The DUF59 domain-containing protein from bacteria posed a mixed chemical problem. Its site brought together a strand, helices and loops, with lysines and polar groups beside tyrosine rings and a methionine. A nanobody had to cover the greasy parts while replacing the water it displaced from the polar ones. All structures and binding effects described here were computed, not measured.

Target: MNRGAPGQAGAAPAEKSESSGPDLSKLPKDEQGNPRDLTVPEAKQLKEGVIDCLRTIYDPEIPVNVYELGLIYNVSVGMKGEVHVKMTLTSPACPVAGTLPGEVEHKIKQLEHVTSAKVELVWSPQWTKDMMSEAAKLELNVF

Starting nanobody: QVQLQESGGGLVQPGGSLRLSCAASGTEVETRFMGWYRQAPGKERELVASIFLNGSTKYAESVEGRFTISRDNVKNTLYLQMNSLKPEDTAMYYCRDIISDSWGQGTQVTVSS

Folding the sequences together gives this model.
């Protein structure tokens, strides 16, 4: 049946790229046991959970979590549990540039109702210490 | 898809106050890097104030202590409280989602000398 789903894979073939699409089995279930979209309050709660998760992840050089440090530039949560985070690093030359975004992506993907997680590394605007929260500035004694 | 609509501009005497509002749709101000910019006649657009996702704020030196950026996450609205206004604050004021580079249409602030 090529028509309704070209690349309908099923069967045979095999093919095609591996699925990297959202894991809809992570969504809440309706009365019949089928996955359903998040409600608006549920999506807001998930976004709060994502932010809480980011507060548990620390920069390897600076003893402050990535959220309070100001490395997170954007958090988006979709009604099907898709999470997209844009983040930066304290320096483009940071030797852990290849590992921190992956750690963030991995931890977010473990959250309840997250069907997919994507972390995009961005460099503009460049991070500055002014992006640290007031609490982080006080903890680090930064003027 | 992101839409930003400013309001609250107007004509005010020096020393007066105004509060600008930026209603957002297609985005959530709580989780976005947002800013207010202004452009006076014949000048380039300049950053006035910004608010980061974690709540940290930054101000242009010319407005620090007089202007306050804030947000109301329930109303999905960004604010700029402008106190002690001066003639040099006269400009078109714009709301911006800094990362997506989305801009509002602007609201005029005129401080009469």
């Amino acid at each position: 049946m090529n028509r309704g789903a070209p690349g309908q894979a099923g069967a045979a073939p095999a093919e095609k790229s591996e699925s990297s699409g959202p894991d809809l089995s992570k969504l809440p279930k309706d009365e019949q046991g089928n996955p359903r979209d998040l409600t608006v309050p549920e999506a807001k709660q998930l976004k709060e959970g994502v932010i809480d998760c980011l507060r548990t992840i620390y920069d390897p050089e600076i003893p402050v979590n990535v959220y309070e440090l100001g490395l997170i530039y954007n958090v988006s949560v979709g009604m099907k549990g898709e999470v997209h985070v844009k983040m930066t690093l304290t320096s483009p030359a940071c030797p852990v540039a290849g590992t921190l975004p992956g750690e963030v992506e991995h931890k977010i993907k473990q959250l309840e109702h997250v069907t997919s997680a994507k972390v995009e590394l961005v460099w503009s605007p460049q991070w500055t210490k002014d992006m640290m929260s007031e609490a982080a500035k006080l903890e680090l004694n930064v003027f | 898809q992101v839409q930003l609509q400013e309001s609250g501009g107007g004509l005010v005497q020096p020393g007066g106050s105004l509060r600008l509002s930026c209603a957002a749709s297609g985005t959530e101000v709580e989780t976005r890097f947002m800013g207010w910019y202004r452009q006076a006649p014949g000048k380039e657009r300049e950053l006035v104030a910004s608010i980061f996702l974690n709540g940290s704020t930054k101000y242009a030196e010319s407005v620090e202590g007089r202007f306050t950026i804030s947000r109301d996450n329930v109303k999905n609205t960004l604010y700029l409280q402008m106190n002690s206004l001066k003639p040099e604050d006269t400009a078109m004021y714009y709301c911006r989602d800094i990362i997506s580079d989305s801009w509002g249409q602007g609201t005029q602030v005129t401080v009469s000398s």

Numbering is sequential along each chain, not by an antibody scheme. Each step mutated the parent, the best binder up to that point.

## Step 1: E30G

E30G, in CDR1, appeared to compromise predicted binding severely and was discarded. Neither residue held a steady contact with the target, so the interface offered no explanation. Glycine may have loosened the loop or removed a useful negative charge.

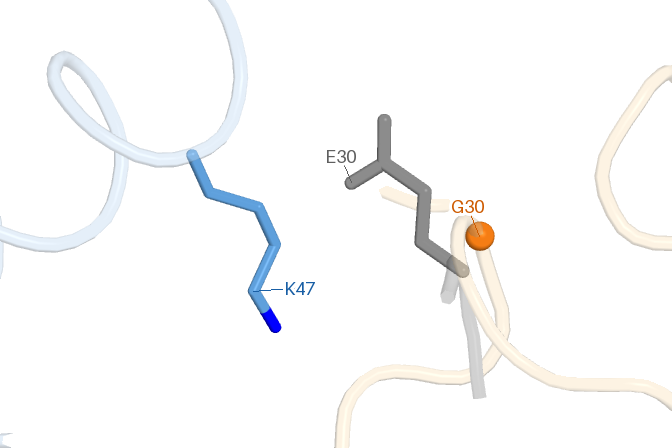
E30G near target K47, with the old side chain gray, the new one orange and the target's residues blue. Only one of the repeated predictions is pictured each time, with dashes for its possible hydrogen bonds; some don't hold up in repeat predictions, and the text doesn't count them.

## Step 2: S100D

As a result of S100D in CDR3, predicted affinity increased, and the variant became the parent. Serine had made no lasting contact. Aspartate formed a salt bridge with target K86 and a hydrogen bond with target N74, probably supplying a complementary charge that had been missing.

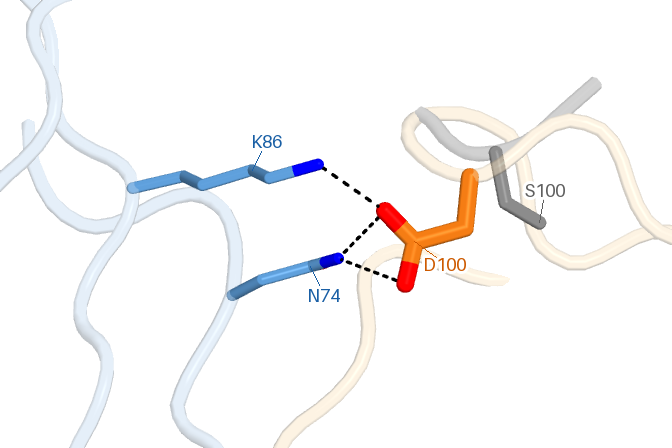
S100D with target N74 and K86.

## Step 3: R32K and L53K

With R32K in CDR1 and L53K in CDR2, the binder plausibly bound far worse, and the parent stayed. The arginine had hydrogen-bonded to target S76, and the leucine had rested against target Y67, I72, Y73 and N74. The variant could not be placed reliably. A charge on that largely nonpolar patch may have been costly, but neither mutation was tested alone.

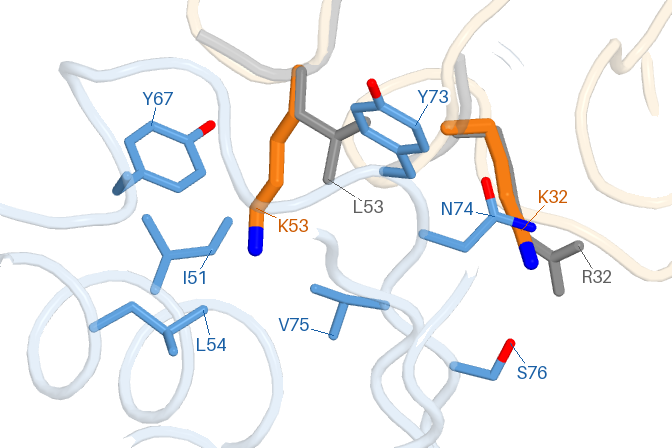
R32K and L53K laid onto the parent's pose, with target Y67, Y73, N74 and S76.

## Step 4: N54M and D100Q

In a word, the prediction for N54M in CDR2 with D100Q in CDR3 was worse, and by a wide margin. No dependable binding geometry emerged, and the pair was dropped. The asparagine had hydrogen-bonded to the target backbone at Y67, E68 and M131, a role methionine could not fill, while glutamine lacked the charge to pair with target K86. Either loss could have been responsible.

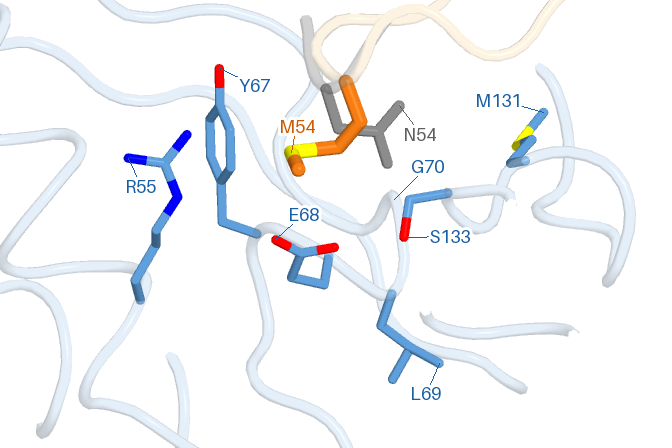
N54M with target Y67, E68 and M131.

## Step 5: R32H and D97E

The computed outlook for R32H in CDR1 with D97E in CDR3 was positive, and both were carried forward. Histidine preserved arginine's contact with target N74 and hydrogen bond to target S76. The aspartate had only grazed N74, whereas glutamate, one methylene longer, hydrogen-bonded to it. That reach may have helped, though the credit could not be divided.

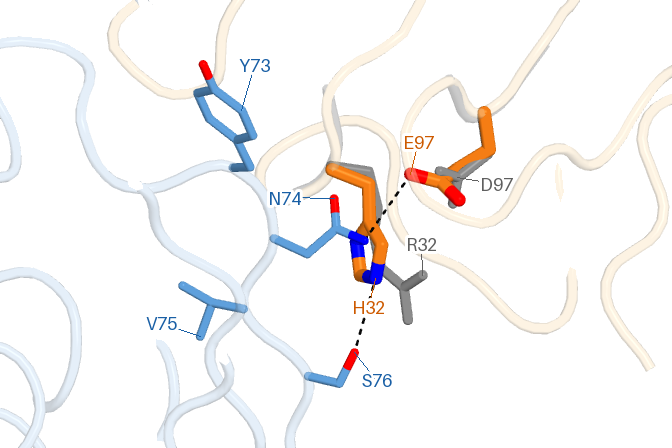
R32H and D97E with target N74 and S76.

## Step 6: F52Y and S56A

With F52Y and S56A, both in CDR2, predicted affinity stayed near that of the parent, which was kept. The phenylalanine had lain against target G70, I72 and Y73, while tyrosine met target M131 instead. Alanine exchanged serine's hydrogen bond to the M131 backbone for nonpolar contact. The new contacts perhaps offset the old.

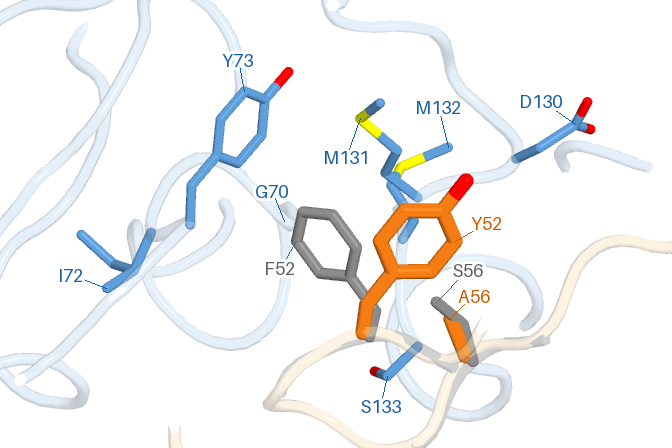
F52Y and S56A with target G70, I72, Y73 and M131.

## Step 7: S56D

S56D in CDR2 appeared to weaken modelled binding and was rejected. Aspartate lost the hydrogen bond to target M131 and merely brushed M132, S133 and E134. Binder N54 also lost its bonds to the target backbone. A carboxylate, unable to donate a hydrogen bond, was probably a poor neighbour for carbonyl oxygens and acidic E134.

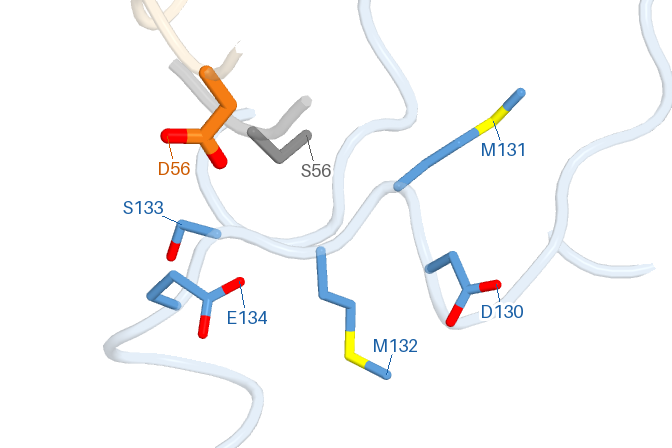
S56D with target M131, M132, S133 and E134.

## Step 8: H32T and F33W

Following H32T and F33W in CDR1, predicted affinity decreased, so the parent stood. Threonine hydrogen-bonded to target N74 but gave up histidine's bond to S76. Tryptophan touched target Y73, P125 and M131, yet the main-chain hydrogen bond from this position to Y73 disappeared. The larger ring may have disturbed the backbone pairing, although the threonine could also have been at fault.

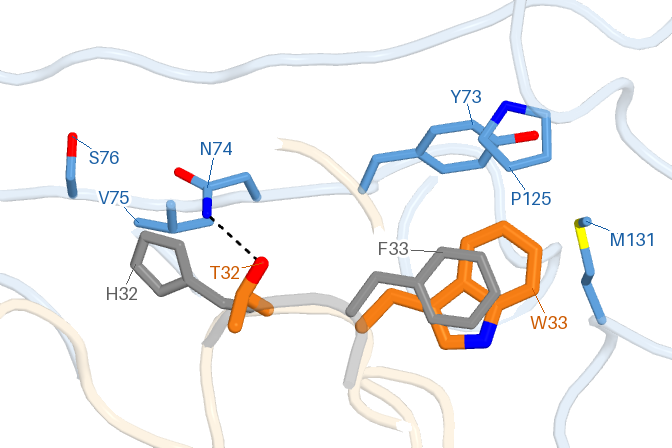
H32T and F33W with target Y73, N74, S76, P125 and M131.

## Step 9: S56A

With S56A alone in CDR2, the binder plausibly bound about as well, and the parent was unchanged. Nonpolar contact with target M131 again replaced the hydrogen bond, suggesting that the hydroxyl was dispensable. By extension, F52Y in step 6 had probably been near neutral too.

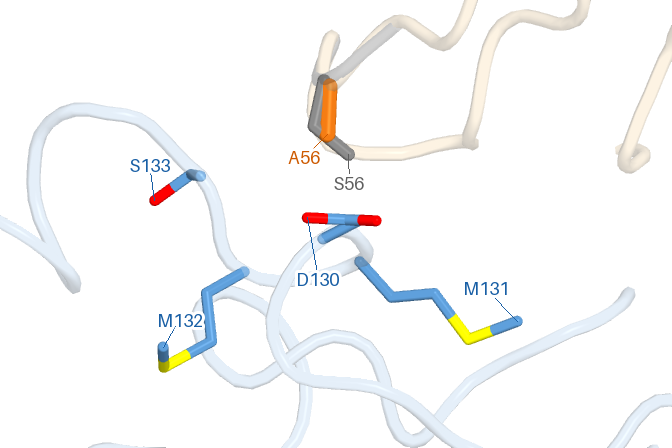
S56A with target D130, M131, M132 and S133.

## Step 10: T31N and F52W

T31N in CDR1 with F52W in CDR2 was best summed up as much worse in the prediction, and was set aside. Asparagine kept the main-chain pairing with target V75 but lost the threonine side chain's hydrogen bond to that backbone. Tryptophan left target G70, I72 and Y73 for M131. Tyrosine had made the same shift harmlessly, so suspicion fell on the missing hydroxyl or the indole's bulk.

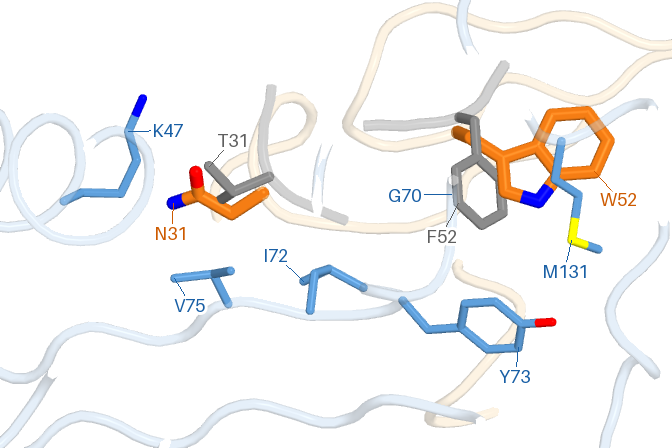
T31N and F52W with target K47, Y73, V75 and M131.

## Step 11: L53V

The predicted outlook for L53V in CDR2 was neutral, and leucine remained. Valine kept the main-chain hydrogen bond to target Y67 and contact with Y67 and Y73, while releasing I72 and N74. Leucine's extra reach seemed to contribute little.

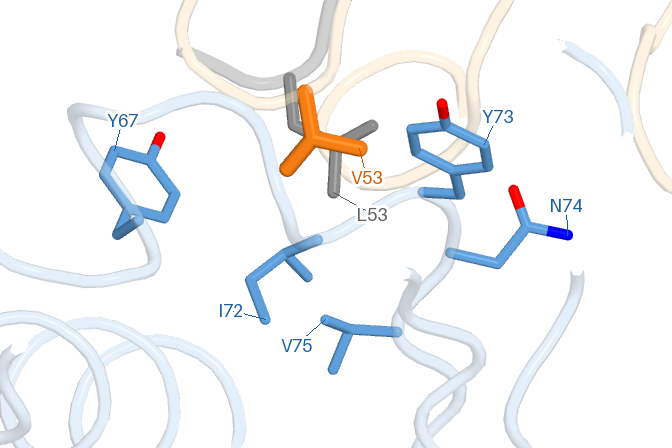
L53V with target Y67, I72, Y73 and N74.

## Step 12: D100E

D100E in CDR3 retained the parent's computed affinity but was not adopted. Glutamate preserved the salt bridge to target K86 without the hydrogen bond to N74, suggesting that charge mattered more here than length.

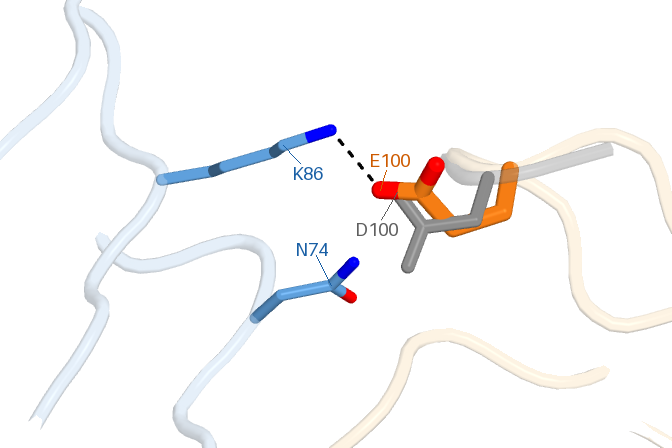
D100E with target N74 and K86.

## Step 13: F33L and L53A

F33L in CDR1 with L53A in CDR2 appeared to boost predicted binding, giving a new parent. Leucine kept the backbone pairing with target Y73, nestled against Y73 and P125, and added a main-chain hydrogen bond to N74. Alanine retained only the interactions with target Y67, and binder I99 gained contact with target K86. Smaller side chains may have let the loops settle more snugly, but neither mutation was isolated.

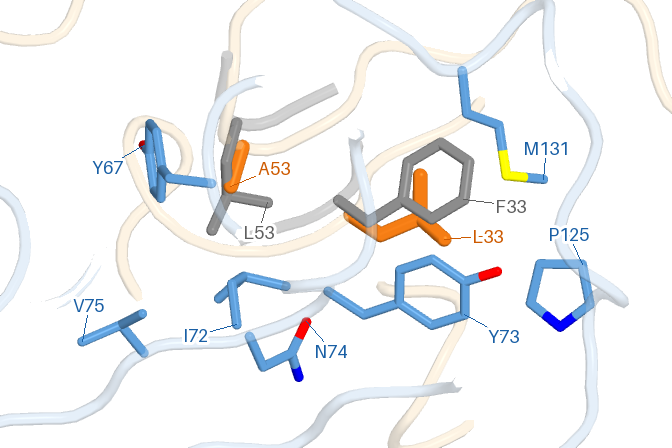
F33L and L53A with target Y67, Y73, N74 and P125.

## Step 14: T31H and E97M

After T31H in CDR1 and E97M in CDR3, predicted affinity fell steeply, and both were discarded. Histidine reached target I51 and hydrogen-bonded to Y67, but lost threonine's side-chain bond to the V75 backbone. Methionine abandoned target N74, and binder E30 lost a salt bridge that it made with target K47 in the parent. The new contacts apparently could not repay these polar losses.

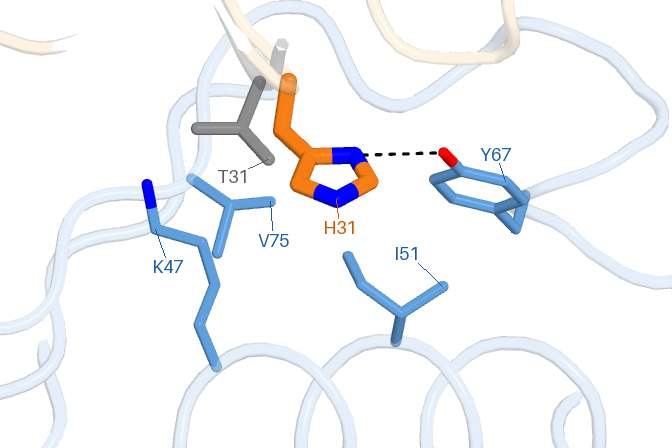
T31H with target K47, I51, Y67 and V75.

## Step 15: I98Y

With I98Y in CDR3, the binder plausibly bound much more weakly, so isoleucine stayed. It had hardly reached target P125, whereas tyrosine pressed against it. Meanwhile binder H32, F52 and A53 lost packing with target S76, Y73 and Y67, respectively. Despite new contacts from binder E28 and T31, the ring may have levered the binder out of its seat.

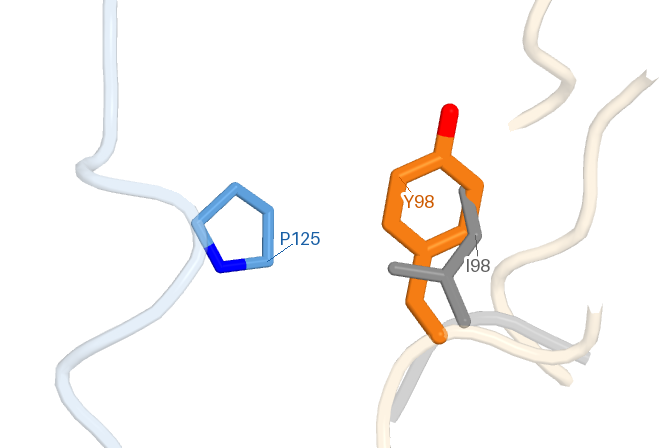
I98Y with target P125.

## Step 16: E28W and S56F

The predicted verdict on E28W in CDR1 with S56F in CDR2 was neutral, and the parent was retained. Tryptophan traded the salt bridge with target K47 for contact along A43, K44 and K47. Phenylalanine lay against target D130 and M131 without serine's hydrogen bond. Added burial perhaps balanced the lost polar interactions.

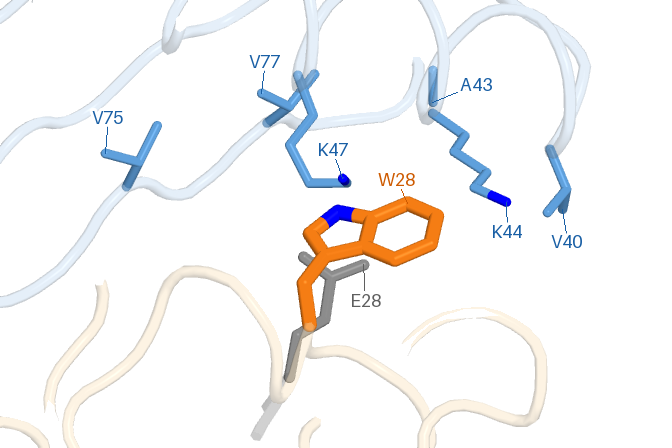
E28W with target A43, K44 and K47.

## What the predictions favored

The best design came from step 13. It carried R32H, F33L, L53A, D97E and S100D, and was predicted to bind far better than the start, with a confidently modelled interface.

Final nanobody: QVQLQESGGGLVQPGGSLRLSCAASGTEVETHLMGWYRQAPGKERELVASIFANGSTKYAESVEGRFTISRDNVKNTLYLQMNSLKPEDTAMYYCREIIDDSWGQGTQVTVSS

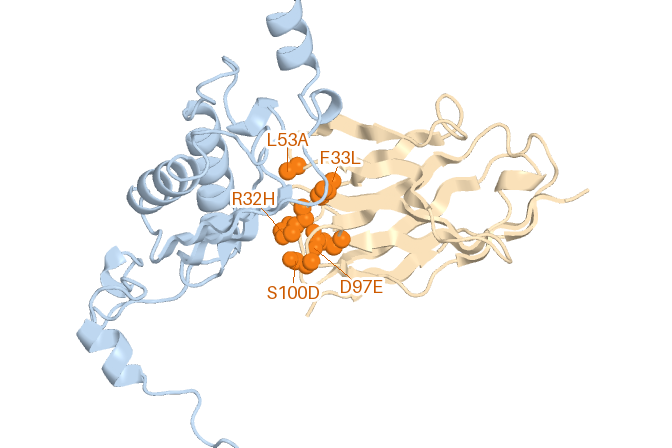
The final complex, with the target pale blue, the binder pale orange and the side chains changed from the start as orange spheres.

The predictions favored a binder whose CDR1 backbone paired with the target strand from Y73 to V75. Threonine at binder position 31 added a hydrogen bond there, histidine at 32 met target S76, and leucine at 33 fitted against target Y73 and P125. In CDR2, the favored set was phenylalanine or perhaps tyrosine at 52, a small or medium aliphatic residue at 53, and asparagine at 54 to bond with the target backbone. Acids lined the edges: binder E28 and E30 faced target K47, E97 reached target N74, and either acid at 100 paired with target K86. Position 56 tolerated uncharged side chains.

The clearest things to avoid were glycine at binder position 30, aspartate at 56 and tyrosine at 98. On the weaker evidence of paired mutations, the predictions also discouraged replacing T31 or N54, lysine at 53, and tryptophan at 33 or 52.